The target is a DinB-like domain-containing protein from an unclassified member of candidate division Zixibacteria. Its sequence, which may cover just one domain, is: MTKKENLMVLLKSNHGAVRKLIDDIDDDESMFCGKDNRNHIRWLTGHLVYNAGNILKVLGVEDTVPKEWLKLFGRESEISDNPNSYPSMSELKSKLYLLYEQIYEMLNEMADSDLDRKIEPFPKWQTTAMDAVLFLCTHEFYHAGQITTIIRILGRERPFG

The site is mostly helical, and the design set against it is an 84-residue minibinder that starts as: MHKVYRNPDDPNIFLVAGKDPKDPDRYVVVMFASEDDPKPLFQQRTDMPKEAIEYFIKQFGFVEVDDEELIVALVEKVLDGEVR

The predicted pose of the binder on its target:
């Protein structure tokens, strides 16, 4: 399996799980956080948009996420309990799914050797584009797991059986 | 040798890491998401440098599990290659 085929399998698996988790989540449900000050689904969805933008940046595509959303959903962002602080779930899902398609398009077009390009995704970590995307896939999975927990608390059916 | 990590703030999420037999500087990593028991709702298998896994574990507050029965159960799922 080539590097880009391996990434495509991982990303499609993650993104299929994410779609199942959030497709039917509306604005009201997206703000639920329970008693534990848990990240709510609205922020988590925006953070997945942020993460997809980071994948695209590693793949050579800049400026795919609005600057305002980088502040709302980035690593150091504060999580608000006010729904008016955020784009709607419809806007967030639309953007997320668009970025997913852009990622697949980029992987299909690039040469496998383009993934050997050296980058520094975090301070003091020098790596390849391949390993950076693998890390960001793991990051996506972790946050999908957090969404799964919230869906179970909301009393929804288990999306994966 | 495998190590198992759990996030105290997200107890349904486990990370199992073992050295890649083909490359000692890389780890095979399986993440699970399950709320009821170690049986995963879904899982992801990746192969990453040691530095990347160490950074991930530290950044998200994963802690090593020392419960031998839980370690054995999760490592057996990784070795059996179960996917949900």
């Amino acid at each position: 399996m080539t590097k880009k085929e391996n990434l495509m399998v991982l990303l499609k698996s993650n993104h299929g799980a994410v779609r199942k988790l959030i497709d039917d989540i509306d604005d009201d449900e997206s703000m639920f956080c329970g008693k534990d000050n848990r990240n709510h689904i609205r922020w988590l969805t925006g953070h997945l948009v942020y993460n997809a933008g980071n994948i695209l940046k590693v793949l050579g595509v800049e400026d795919t996420v609005p600057k305002e959303w980088l502040k709302l959903f980035g690593r150091e962002s504060e999580i608000s309990d006010n729904p008016n602080s955020y784009p709607s779930m419809s806007e967030l899902k639309s953007k997320l799914y668009l970025l997913y398609e852009q990622i697949y398009e980029m992987l299909n077009e690039m040469a496998d050797s383009d993934l050997d390009r050296k980058i520094e995704p975090f301070p003091k970590w020098q790596t390849t584009a391949m390993d950076a995307v693998l890390f960001l896939c793991t990051h996506e999975f972790y946050h999908a797991g957090q969404i799964t927990t919230i869906i179970r608390i909301l009393g929804r059916e288990r999306p994966f059986g | 040798m495998h190590k198992v990590y759990r996030n105290p703030d997200d107890p349904n999420i486990f990370l199992v890491a073992g050295k890649d037999p083909k490359d000692p500087d890389r780890y095979v990593v399986v993440m699970f998401a399950s709320e009821d028991d170690p049986k995963p709702l879904f899982q992801q298998r990746t192969d990453m440098p040691k530095e990347a896994i160490e950074y991930f574990i530290k950044q998200f507050g994963f802690v090593e599990v020392d419960d031998e029965e839980l370690i054995v159960a999760l490592v057996e799922k990784v070795l059996d290659g179960e996917v949900r």

On the target, L10, L134, F135, F141 and Y142 form a hydrophobic surface, mixed with polar N14, T138, H139 and Q146 and bordered by D131 and several arginines. The binder covers it with strands, loops and its first helix. All structures and effects on binding described here come from computation, not experiment. Each variant makes one change to the parent sequence, the best design up to that point.

What happens when F60E puts an acid in the binder's first helix?

The variant is predicted to bind better, and it becomes the parent sequence. Phenylalanine rests against the target's H139 and Y142. Glutamate keeps those contacts and adds a hydrogen bond to H139, suggesting that a polar partner suits this histidine. Elsewhere, binder Q59 gains contact with target R75, while binder D36 loses its salt bridge to target R158.

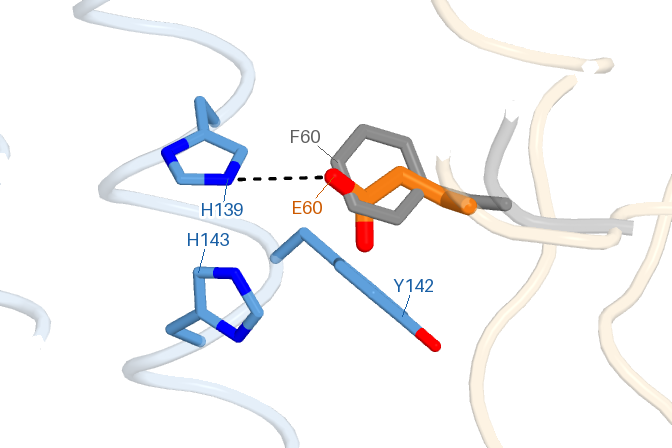
F60E, with the old side chain in gray, the new one in orange, and target H139, Y142 and H143 in blue. Throughout, dashed lines are the polar contacts of just the one model drawn; the text follows the consensus of the predictions, so the two can differ.

How does D9N, which removes a charge from a binder loop, fare?

It ranks about the same, and the parent sequence stays. Aspartate and asparagine both merely graze the target's R38, so the charge probably contributes little.

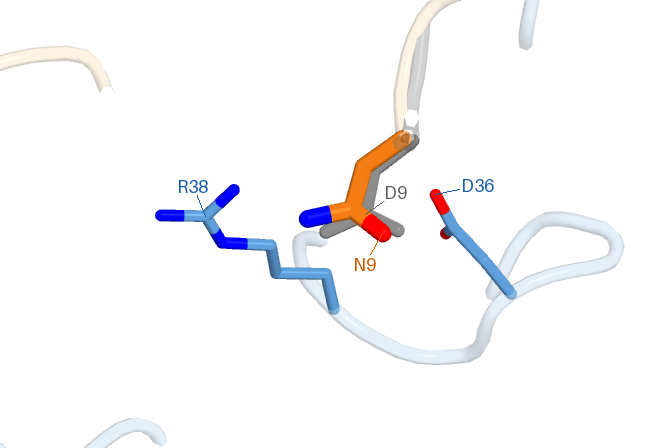
D9N beside the target's D36 and R38.

What does M48Y do on the binder's fourth strand?

Predicted affinity is far lower, so methionine remains. In the parent sequence it lies against target L134. Tyrosine keeps that contact and also touches and hydrogen-bonds to target T138, but binder Q59 loses its hold on target R75. A bulky, rigid ring may gain local contacts at the expense of the wider fit.

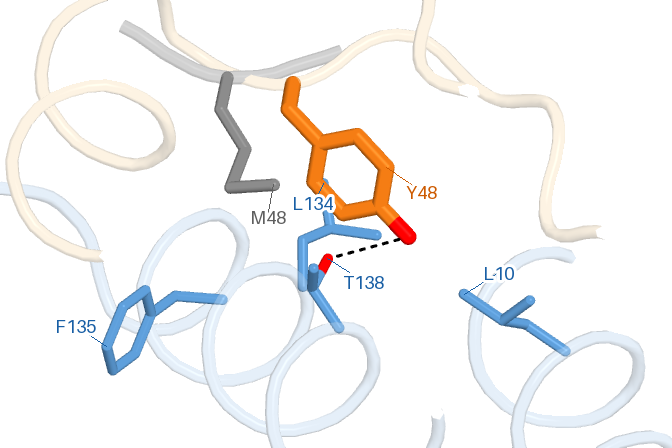
M48Y among target L10, L134, F135 and T138.

What comes of adding a hydroxyl in the binder's first helix with F56Y?

This change is predicted to weaken binding and is dropped. Phenylalanine nestles among target F135, T138, H139 and Y142. Tyrosine gives up Y142 and hydrogen-bonds to H139, while binder E60 loses its own bond to that histidine and binder Q59 parts from target R75. The hydroxyl seems to displace existing interactions instead of adding to them.

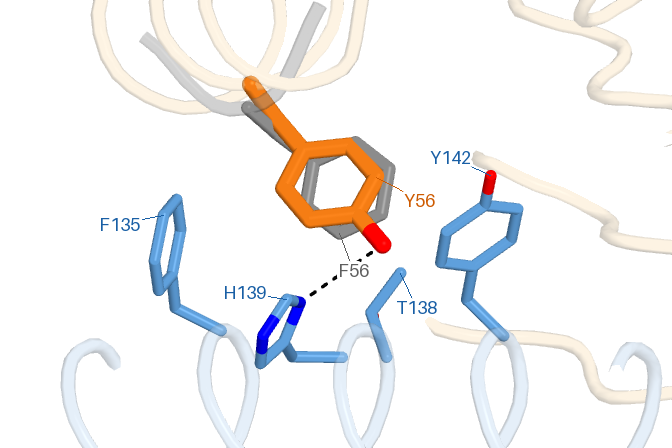
F56Y with target F135, T138, H139 and Y142.

And D10Y, which brings an aromatic ring to a binder loop?

Predicted affinity is essentially unchanged, and aspartate is retained. It hydrogen-bonds to target Y142 and Q146, whereas tyrosine leans on target R38, Q146 and T149. The new packing may offset the loss of those bonds and of others, including the one between binder E60 and target H139.

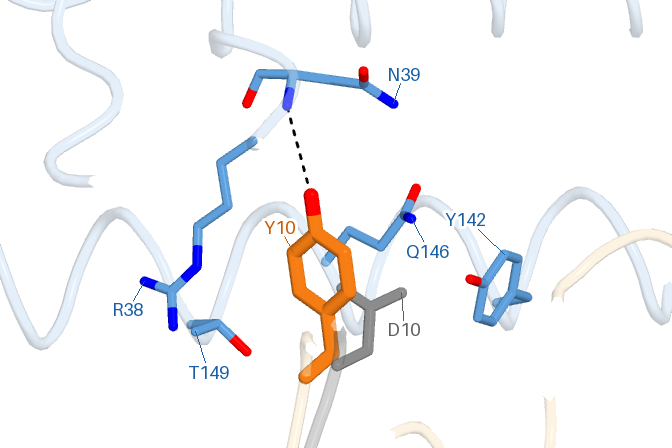
D10Y near target R38, Y142, Q146 and T149.

What follows when T46V swaps a hydroxyl for a methyl on the binder's fourth strand?

The change is expected to enhance affinity, and it joins F60E in the parent sequence. Threonine's hydrogen bond to target T138 gives way to valine's contacts with target L10 and L134. Valine keeps the branched shape that strands favor, and its nonpolar surface is probably a closer match for these leucines. Binder D36 also gains a salt bridge to target R152.

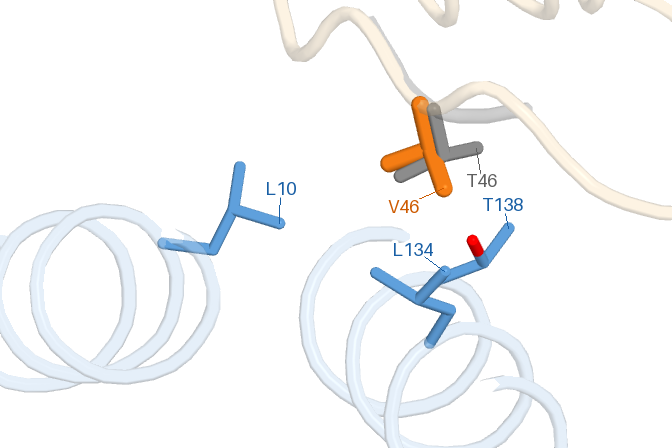
T46V beside target L10, L134 and T138.

How does leucine compare with methionine in the binder change M48L?

The two rank about equally, so the parent sequence stands. Methionine now touches target T138, and leucine touches target L134 instead. A nonpolar side chain of similar size appears to serve as well, even though the salt bridge from binder D36 to target R152 disappears.

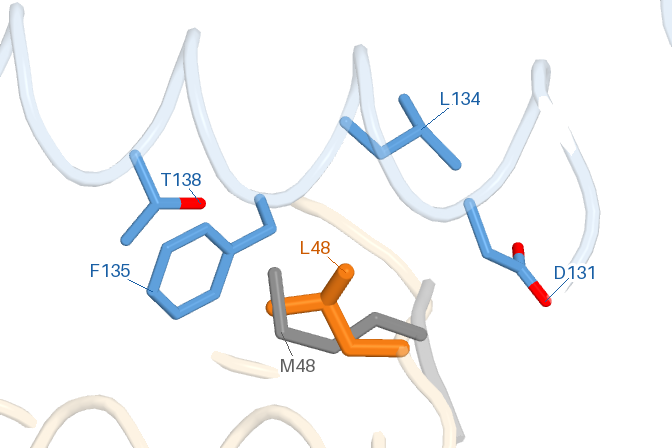
M48L with target D131, L134, F135 and T138.

What if D36K reverses a charge in a binder loop?

The variant ranks worse and is set aside. Aspartate pairs with target R152, while lysine finds no lasting partner, and binder V46 slips off target L10. Since M48L loses the same salt bridge at no evident cost, the penalty may owe more to placing a positive charge near the target's arginines.

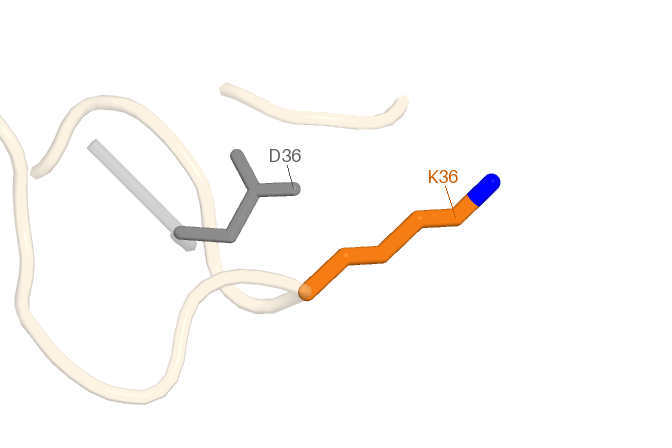
D36K, with the old binder laid onto the new pose and no target residue close enough to draw.

What is the effect of I13P on the binder's second strand?

It is expected to reduce affinity, and isoleucine stays. Isoleucine spans target Y142, G145 and Q146; proline no longer reaches Q146, and nearby binder D10 lets go of Y142 and stops packing against Q146. Proline is shorter and restricts the backbone, which may unsettle both the strand and the adjoining loop.

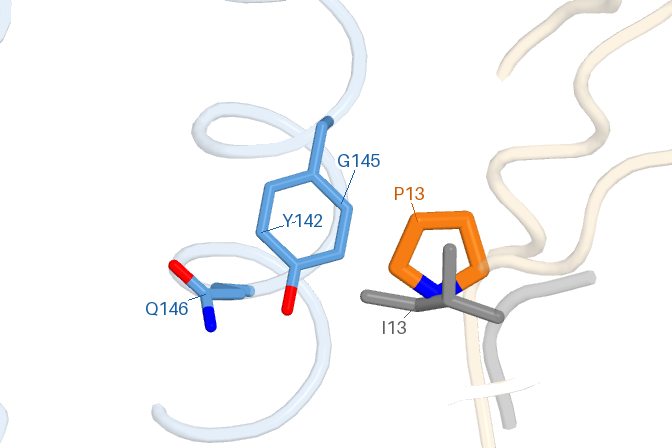
I13P against target Y142, G145 and Q146.

Where does Q44H, on the binder's fourth strand, leave the design?

Predicted binding is much as before, and the change is not adopted. Glutamine touches target L10 and F141 and hydrogen-bonds to N14. Histidine sits against target C137, T138 and F141 and bonds to T138, apparently trading one polar anchor for another.

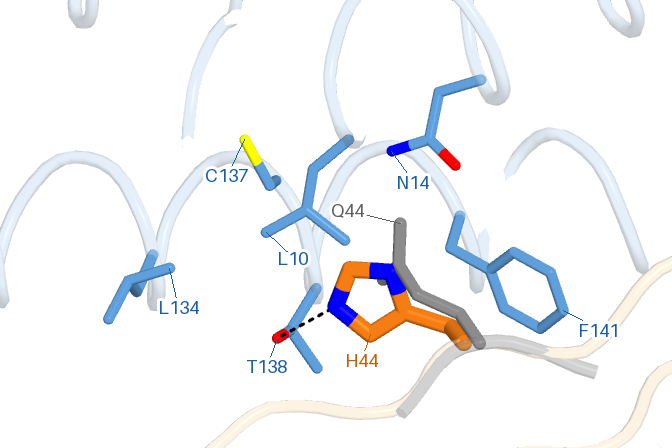
Q44H among target L10, N14, C137, T138 and F141.

How does the binder respond to R26V on its third strand?

It is predicted to bind far worse, so arginine is kept. Arginine forms a salt bridge with target D131, whereas the short, uncharged valine makes no stable contact with the target. Binder D36 also separates from target R152, but the missing charge pair at D131 is the likelier cause.

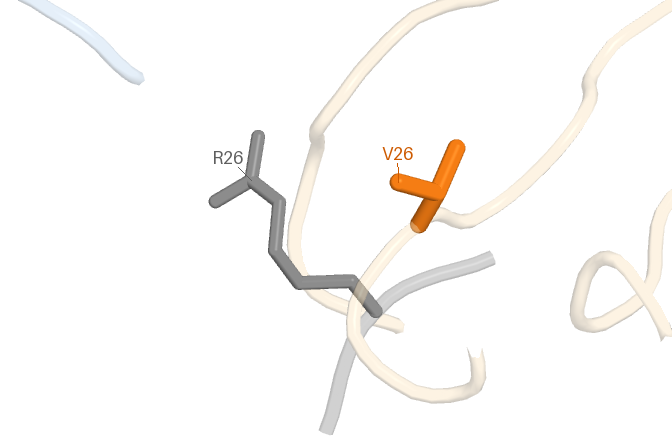
R26V, with the old binder overlaid on the new pose and no target residue near enough to show.

What about V46P on the binder's fourth strand?

This variant ranks far worse and is discarded. Valine fits against target L10 and L134, but proline only brushes L10. The salt bridges from binder R26 and D36 to target D131 and R152 vanish too. Lacking a backbone amide hydrogen, proline may distort the sheet and spread the damage beyond its own position.

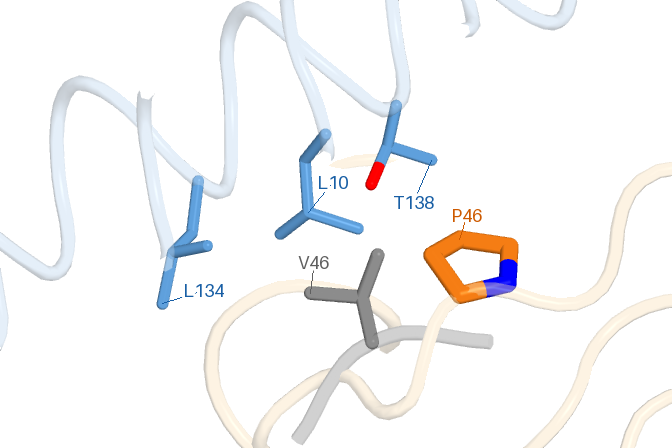
V46P near target L10, L134 and T138.

What happens when F56V places a smaller hydrophobic residue in the binder's first helix?

Predicted affinity is much lower, and phenylalanine stays. Valine reaches target F135 but none of the ring's other partners, T138, H139 and Y142. Together with F56Y, this suggests that the spot calls for a large side chain without a polar tip.

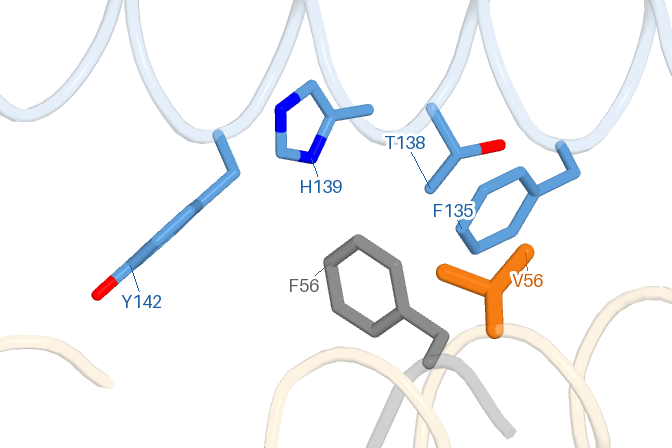
F56V with target F135, T138, H139 and Y142.

How does a phenyl ring fare on the binder's fourth strand in Q44F?

The change is predicted to weaken binding and is not carried forward. Phenylalanine presses against target N14, C137, T138 and F141, but cannot replace glutamine's hydrogen bond to N14, and neither it nor binder V46 touches target L10. Because histidine is tolerated here, the missing polar group seems a likelier problem than the presence of a ring.

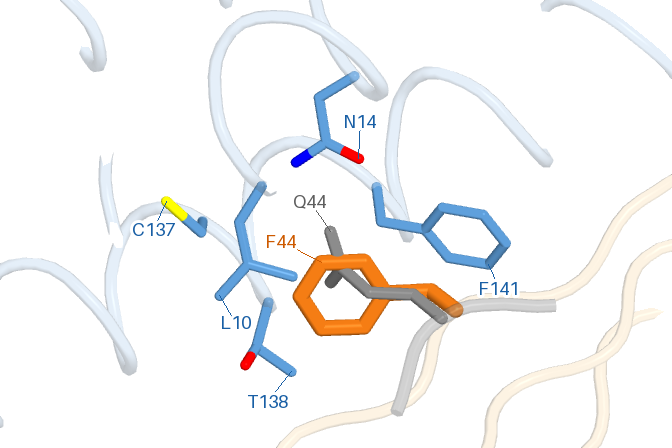
Q44F among target L10, N14, C137, T138 and F141.

What does M48Q, an amide of about methionine's length, do on that same binder strand?

The variant is predicted to bind worse, leaving the parent sequence in place. Contact shifts from target T138 to L134, as it does with leucine, but now binder R26, D36 and E60 lose their respective links to target D131, R152 and H139. A polar amide probably sits poorly in this hydrophobic patch.

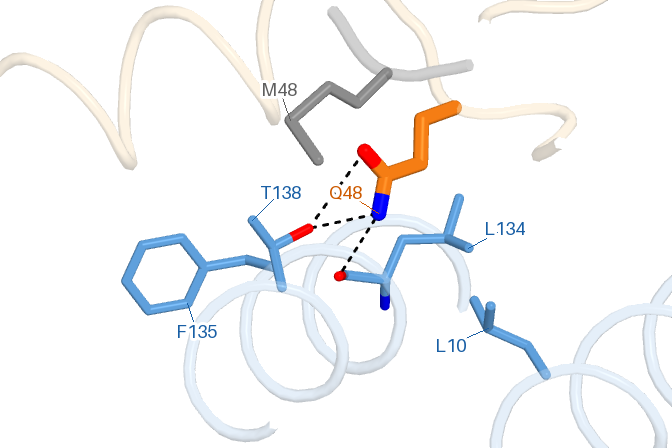
M48Q beside target L10, L134, F135 and T138.

Which design comes out best overall?

The one carrying F60E and T46V, which ranks better than the start and has a confidently predicted interface: MHKVYRNPDDPNIFLVAGKDPKDPDRYVVVMFASEDDPKPLFQQRVDMPKEAIEYFIKQEGFVEVDDEELIVALVEKVLDGEVR

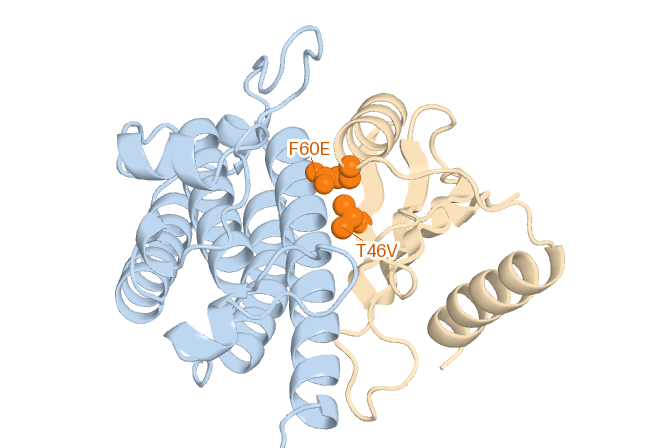
The whole final complex, with the target in pale blue, the binder in pale orange, and the side chains from F60E and T46V as orange spheres.

What does this target want from a binder?

The predictions favor a closely fitted nonpolar center. On the binder, that means phenylalanine at 56 against target F135, T138, H139 and Y142, valine at 46 against target L10 and L134, methionine or leucine at 48, and isoleucine at 13. Binder M31, Y55 and F62 also meet the target's aromatic residues, though no variant tests them.

Around that center, the predictions favor matched polar partners: binder R26 for target D131, binder E60 for target H139, an acid over a base at binder position 36, and a hydrogen-bonding glutamine or histidine at 44. Binder loop positions 9 and 10 tolerate the changes tried. The choices to avoid are proline at strand positions 13 and 46, a smaller or hydroxyl-bearing residue at 56, tyrosine or glutamine at 48, phenylalanine at 44, and loss of the long, positive side chain at 26.